Minibinder design against a Streptomyces nuclear transport factor 2 family protein

Target sequence: MPKISAADVVEIHQVLGLFTHVMDNMELDALHLVVTEDVVIDPVGEGESDPEPIHGRETFRGLVALRTGAAADHHTLDPVVLVDEDGTVRARSRFLAVGPDGSVSNGEYRDVLRRTPEGWRISYRRAFHRKPLVVAPSAGLPSGAWGAHSGNVPTLS

Starting binder: SKKKKKKLSKEDREMIEKIEKEANKFLKKLEKKHKKNPDDELIKKLVKKVKFILKDLEKLKNSPDNFFEILGLYFKLKKMEKLVN

This is the structural model for those sequences.
Amino acid sequence: MPKISAADVVEIHQVLGLFTHVMDNMELDALHLVVTEDVVIDPVGEGESDPEPIHGRETFRGLVALRTGAAADHHTLDPVVLVDEDGTVRARSRFLAVGPDGSVSNGEYRDVLRRTPEGWRISYRRAFHRKPLVVAPSAGLPSGAWGAHSGNVPTLS
Amino acid sequence: SKKKKKKLSKEDREMIEKIEKEANKFLKKLEKKHKKNPDDELIKKLVKKVKFILKDLEKLKNSPDNFFEILGLYFKLKKMEKLVN
């Protein structure tokens, strides 16, 4: 049973890519084009503290504005759109981030997408660095969070 | 040659330093309150949590691109500040 169209997948890919431009260029007035008003940005901590999930676009905008300029260039790669049995639309993607010294960091986004009257928007984003693991994901990452359809590619219309 | 860990961007380093300044200011406030009421369990817990945030921020200065984690730690600090007058 089809749940999203190929055009929906293309629009979702546009949103995932636009997020990177908005953030890396500090074009924060454009955040409404990429995230919902009630977005959750869910950081993964690698230290002693559990970072607090950030609720709301305006709270997120204010926190990002603490940074005085672009810090790295993020490249969103290998996006996969997934549709759960209950109709929830998710995306998994990789990122490579190029720092000012030319160094590269490797990571993953796990997103929930919502269809709004203005188009598709990210309603939840978890971002974490990928480690070269042979057996298991990094500590604190949900191992079962990879989409409910990992054995079934989403049906595109 | 002394090639170490990746350097954090100037912008992220400046943001971490700003957050550290705010965290240390809050820690001083908490430590004053702790002296006045050593049995206040909330204050004792918050002192410990702010010290962990400071430790994690120091580690992040030598880590690659951890922007969302930095923001989440700052937001945690701001929420803890709301618990104390």

All structures and binding effects described here were computed rather than measured.

Step 1. Lys79Asp replaced a lysine in binder helix 3 that formed a salt bridge with target Glu52. The result was a predicted loss. Aspartate put a negative charge beside that glutamate, probably turning attraction into repulsion, and binder Leu71, Tyr74 and Phe75 also shed some packing.

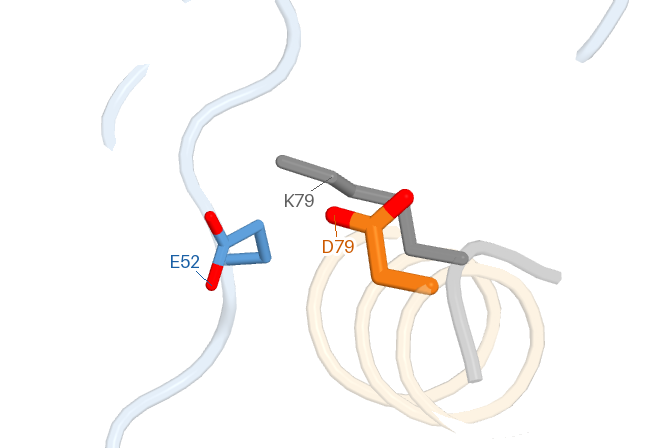
Lys79Asp beside target Glu52, with the old side chain in gray, the new one in orange and target residues in blue. These views use one predicted model apiece and draw its polar contacts as dashes; only those that persist from model to model count as bonds in the text.

Step 2. Lys6Arg altered a binder loop residue that lay against target Ser103 and hydrogen-bonded to the backbone of target Val104. Predicted binding was essentially unchanged. Arginine gave up both interactions and only grazed target Asp101, suggesting that this peripheral attachment mattered little.

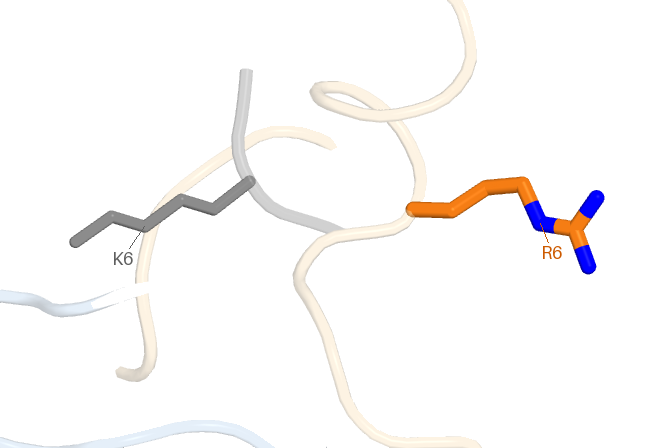
Lys6Arg, with the old binder laid onto the new pose and no target residue near enough to draw.

Step 3. Leu71Tyr, Tyr74Ser and Lys76Ile were combined in helix 3. Leu71 had contacted target Ile54, Leu63 and Val64, Tyr74 had covered target Leu63 and Leu66, and Lys76 had hydrogen-bonded to the backbone of target Asp50. A large predicted loss followed. The variant could not be placed reliably on the target. Crowding at 71, lost hydrophobic cover at 74 and a missing hydrogen-bond donor at 76 were all plausible causes.

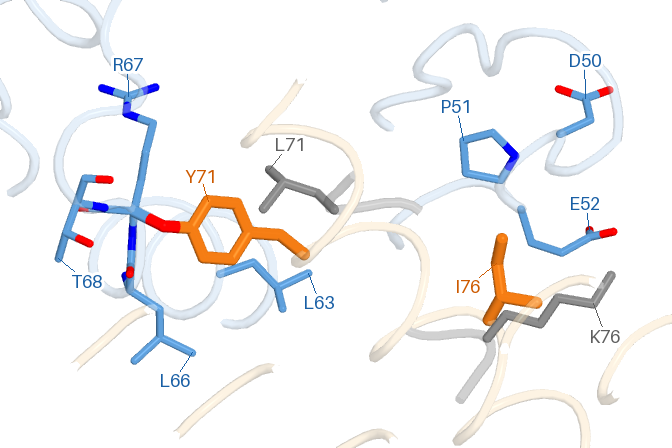
Leu71Tyr and Lys76Ile near target Asp50, Pro51, Glu52, Leu63 and Leu66.

Step 4. Asp65Ser, Phe68Trp and Glu69Lys came together. Asp65 had hydrogen-bonded to target His74 and His129, Phe68 had sat among target Phe19, Ile41, Phe60, Arg125 and Ala127, and Glu69 had touched target Gly45 and bonded to the backbone of target Glu46. The prediction hardly moved, and the parent sequence stayed. Tryptophan additionally reached target Pro43 and Phe95 and hydrogen-bonded to target Tyr109. Lys69 kept the backbone bond, while Ser65 traded the histidines for target Ser105. Fuller pocket packing may have offset the lost hydrogen bonds, including those from binder Ile53 and Gly72.

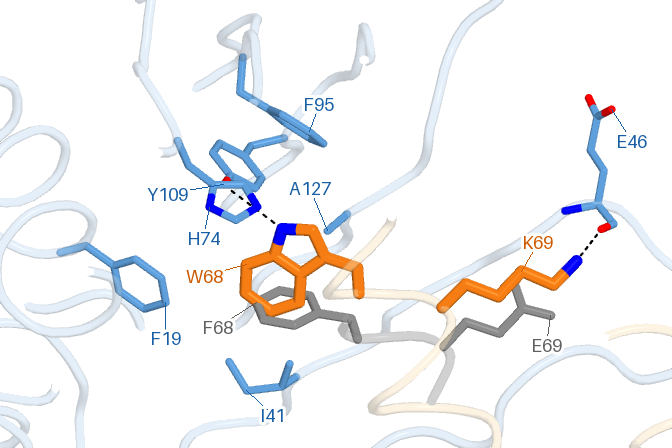
Phe68Trp and Glu69Lys with target Phe19, Ile41, Glu46, Phe95 and Tyr109.

Step 5. The substitutions were Ile53Tyr, Phe67Tyr and Leu71Phe. The backbone of Ile53 in helix 2 had bonded to target Ser49, Phe67 in helix 3 had rested on target Val64 and Arg67, and Leu71 had met target Ile54, Leu63 and Val64. Together they gave a predicted loss. Tyr53 lost the hydrogen bond, Tyr67 exchanged target Val64 for Met23 and His74, and Phe71 added target Phe60 and Arg67. Broader contact thus did not ensure a better fit, perhaps because the larger side chains crowded the interface.

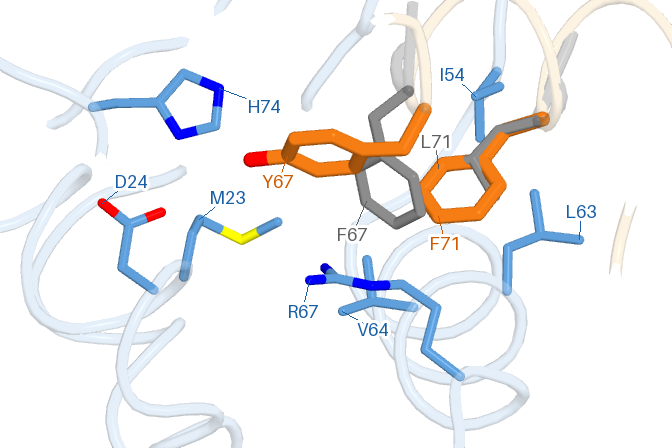
Leu71Phe and Phe67Tyr among target Met23, Ile54, Leu63, Val64, Arg67 and His74.

Step 6. Lys18Arg, Phe52Trp and Leu71Lys changed a residue with no steady target contact, a helix 2 ring lying on target Glu48, and the leucine facing target Ile54, Leu63 and Val64, respectively. The predicted loss was large. No dependable binding pose emerged. Burying a charge against that hydrophobic patch was a likely cause, although the lysine was not tested alone.

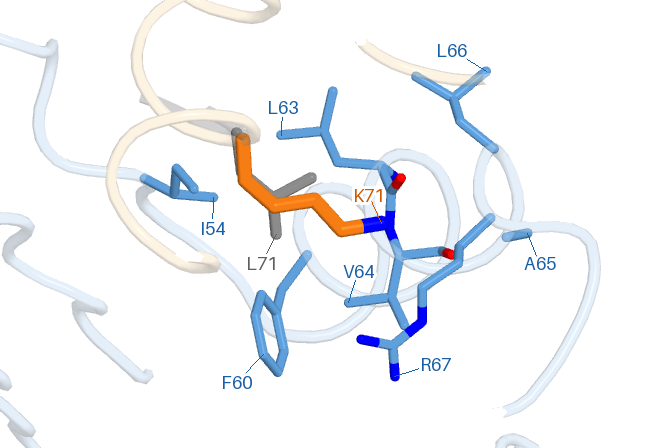
Leu71Lys, laid onto the earlier design's pose, near target Ile54, Phe60, Leu63 and Val64.

Step 7. Asp56Glu, Lys59Ala and Leu73Phe were applied together. Asp56 in helix 2 had nestled against target Gly47 and hydrogen-bonded to target Ser49 and the backbone of Glu48 and Ser49. Lys59 had brushed target Gly47, and Leu73 had leaned on target Pro51. This produced a large predicted loss. The modelled placement was too uncertain to assign contacts. Glutamate's extra carbon may have spoiled the hydrogen-bond geometry, or phenylalanine may have crowded the target loop.

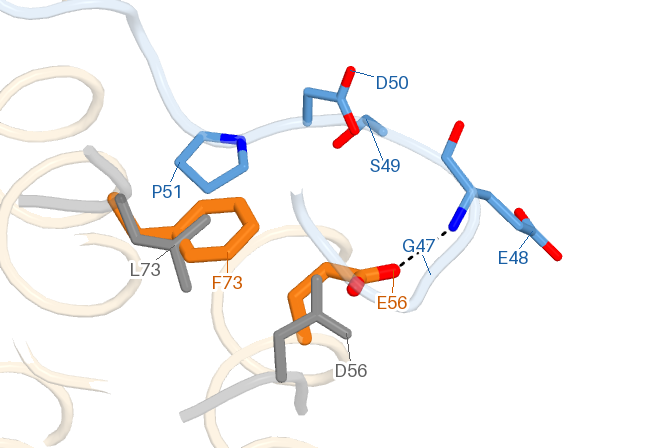
Asp56Glu and Leu73Phe along the target loop from Gly47 to Pro51.

Step 8. Phe75Tyr added a hydroxyl to the helix 3 ring that contacted target Glu52, Pro53, Ile54, Thr59 and Leu63. It brought a predicted gain and entered the parent sequence. Tyrosine kept the same partners, and the backbone of binder Phe52 gained a hydrogen bond to target Ser49. The hydroxyl may have suited this partly polar site, but no bond from it appeared to explain the gain.

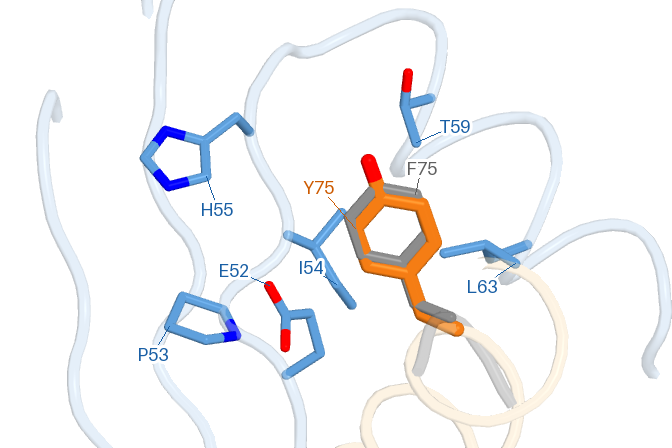
Phe75Tyr with target Glu52, Pro53, Ile54, His55, Thr59 and Leu63.

Step 9. Glu17Leu changed a helix 1 residue that had no steady contact with the target. Neither a gain nor a loss was predicted, and the parent sequence was retained. Leucine also stayed clear of the target, which probably explained the indifference.

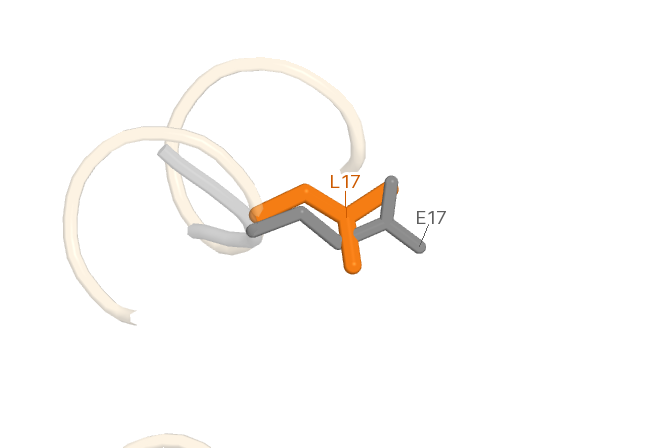
Glu17Leu, with no target residue close enough to show.

Step 10. Phe68Met, Glu69Ala and Tyr74Gln all fell in helix 3. Phe68 had occupied the pocket around target Phe19, Glu69 had bonded to the backbone of target Glu46 despite their like charges, and Tyr74 had covered target Leu63 and Leu66. The combination showed a large predicted loss. Methionine retained only target Ile41 and Phe60, alanine lost the hydrogen bond, and glutamine scarcely reached the leucines. Removing both aromatic rings probably left the hydrophobic surface poorly covered.

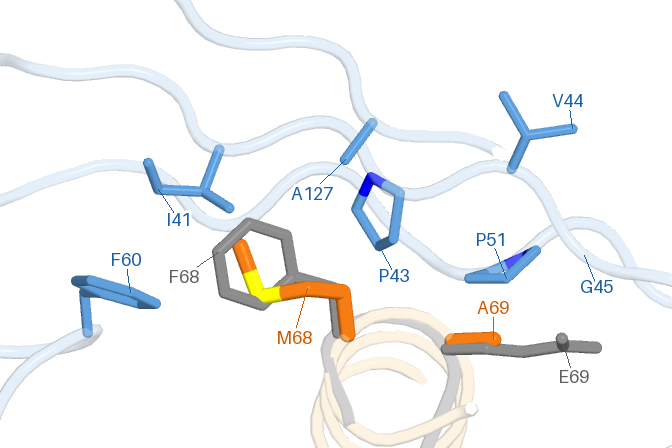
Phe68Met and Glu69Ala near target Ile41, Pro43, Val44, Gly45 and Phe60.

Step 11. Glu11Pro replaced a residue at the start of helix 1 that touched target Arg67, Thr68 and Gly69. A gain was predicted, and proline was carried forward. It still met target Arg67 and Gly69, while binder Asp65 picked up a hydrogen bond to target Ser105. Proline fits well in a helix's first turn and may have stiffened this segment, though the contacts alone did not establish why it helped.

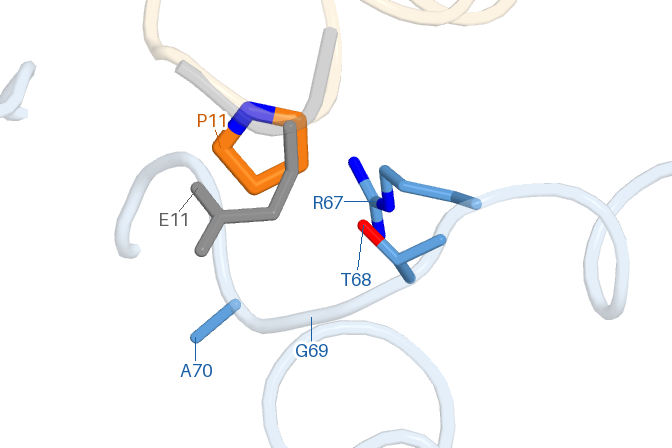
Glu11Pro beside target Arg67, Thr68, Gly69 and Ala70.

Step 12. Lys55Arg exchanged a helix 2 lysine that only skimmed target Glu48. Predicted binding stayed level, so lysine remained. Arginine formed a salt bridge with that glutamate, but such pairs often add little when water competes for both charges.

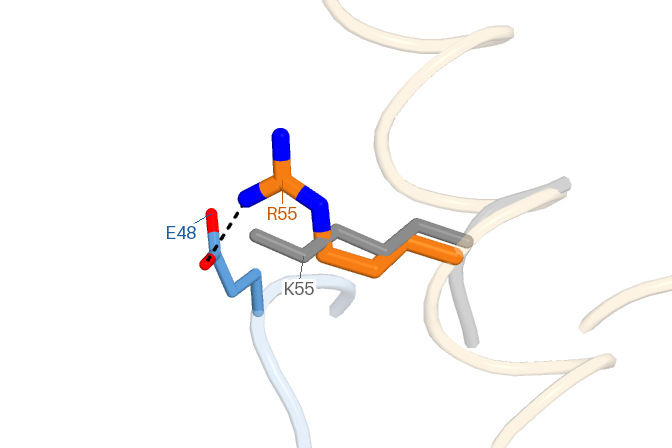
Lys55Arg next to target Glu48.

Step 13. Phe52Tyr, Asp56Thr and Leu73Asp all faced the target's acidic loop. Phe52 had contacted target Glu48 and Ser49, Asp56 had hydrogen-bonded to both, and Leu73 had rested on target Pro51. The outcome was a large predicted loss. Tyr52 kept its packing but lost its backbone bond, Thr56 touched target Ser49 without hydrogen bonding, and Asp73 made only glancing contact. A new salt bridge from binder Lys76 to target Asp50 did not compensate. As in step 7, disturbing positions 56 and 73 together probably loosened the hold on this loop.

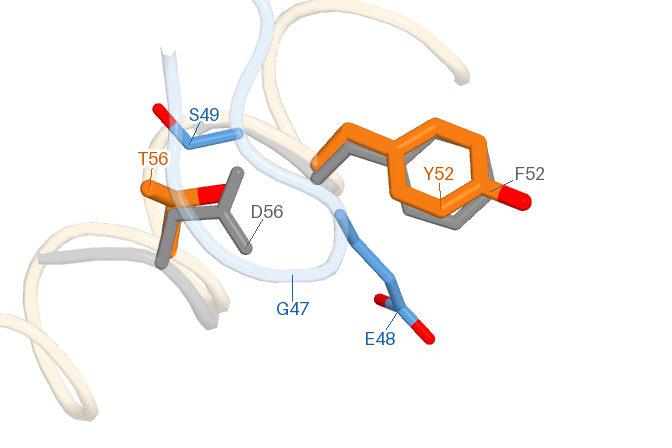
Asp56Thr and Phe52Tyr with target Gly47, Glu48 and Ser49.

Step 14. Phe68Tyr and Leu71Gln were paired with Tyr75Phe, a reversal of step 8. Phe68 had filled the pocket by target Phe19, Leu71 had contacted target Phe60, Leu63 and Val64, and Tyr75 had spanned target Glu52 to Ile54, Thr59 and Leu63. A large loss was predicted. Tyr68 lost target Arg125, Gln71 kept only target Leu63, and Phe75 let go of target Pro53 and Thr59. The reversal probably contributed, as did placing polar glutamine on a nonpolar surface.

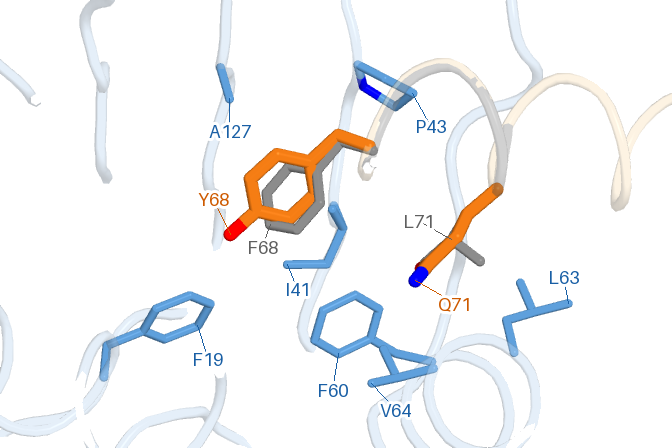
Phe68Tyr and Leu71Gln among target Phe19, Ile41, Phe60, Leu63 and Val64.

Step 15. Lys3Asn altered the binder's N-terminal tail, where the lysine had no lasting target contact. The predicted effect was negligible, and the substitution was not kept. Asparagine found no partner either, consistent with a position outside the interface.

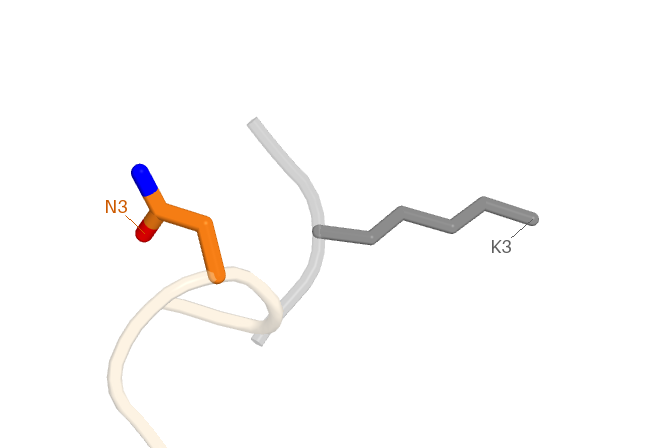
Lys3Asn, with the old binder superimposed on the new pose and no target residue within drawing range.

Step 16. Leu8Phe, Phe67Met and Tyr74His were made together. Leu8 had grazed target Pro100, Phe67 had contacted target Met23, Val64 and Arg67, and Tyr74 had lain over target Leu63 and Leu66. They yielded a predicted loss. Phe8 remained marginal, Met67 lost target Val64, and His74 hardly met the leucines. The salt bridge from binder Asp12 to target Arg67 also disappeared. Thinner packing along this target helix was a plausible explanation.

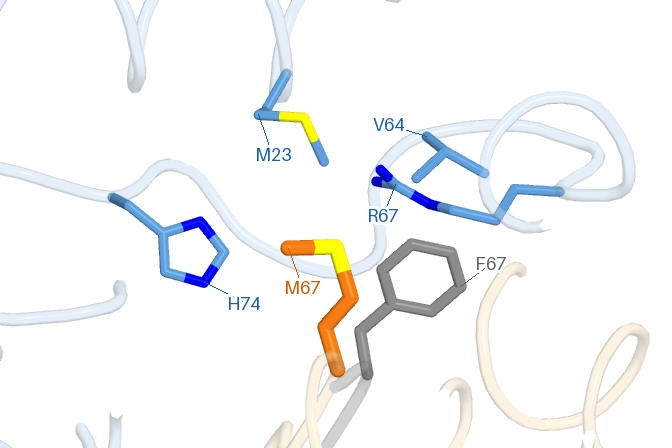
Phe67Met with target Met23, Val64, Arg67 and His74.

Step 17. Met15Leu, Phe52Gly and Lys59Arg spanned helices 1 and 2. Met15 had touched target Leu66, Phe52 had lain on target Glu48 with a backbone bond to target Ser49, and Lys59 had no steady partner in this parent sequence. The set gave a predicted gain, and all were kept. Leucine preserved the contact, glycine made only faint contact, and arginine reached target Glu46. Positive charge near the acidic loop, or less bulk beside it, may have helped, but no substitution could be credited individually.

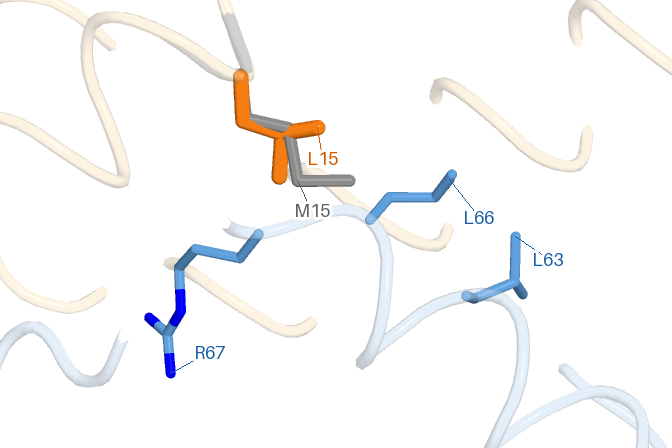
Met15Leu near target Leu63, Leu66 and Arg67.

The best design carried Glu11Pro, Met15Leu, Phe52Gly, Lys59Arg and Phe75Tyr. It showed a large predicted gain over the starting binder, with a confidently modelled interface.

Final binder: SKKKKKKLSKPDRELIEKIEKEANKFLKKLEKKHKKNPDDELIKKLVKKVKGILKDLERLKNSPDNFFEILGLYYKLKKMEKLVN

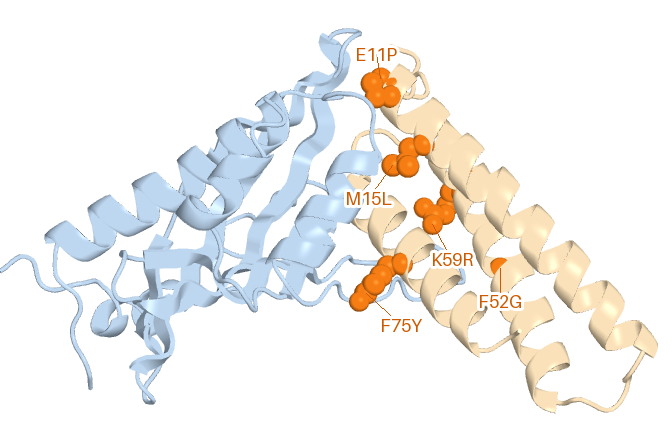
The final complex, with the target in pale blue, the binder in pale orange and side chains differing from the start as orange spheres.

Overall, the predictions favored a hydrophobic face on binder helix 3. Position 68 suited a large aromatic side chain in the pocket of target Phe19, Ile41 and Phe60: phenylalanine, or possibly tryptophan. Phe67, Leu71 and Tyr74 covered the target helix bearing Leu63, Val64 and Leu66, and tyrosine was preferred to phenylalanine at 75. Every variant with a larger or polar residue at 71, or a smaller, more polar one at 74, showed a predicted loss, although each included other substitutions.

Along the target's acidic loop, the predictions favored a short hydrogen-bonding aspartate at binder position 56, leucine at 73 against target Pro51, and positive charge at 79 opposite target Glu52. Proline was favored at the start of helix 1, and Leu15, Gly52 and Arg59 were supported as a set. The changes to avoid, by these predictions, were acid facing acid at 79, polar groups on the hydrophobic patch and disruption of the hydrogen bonds from binder Asp56.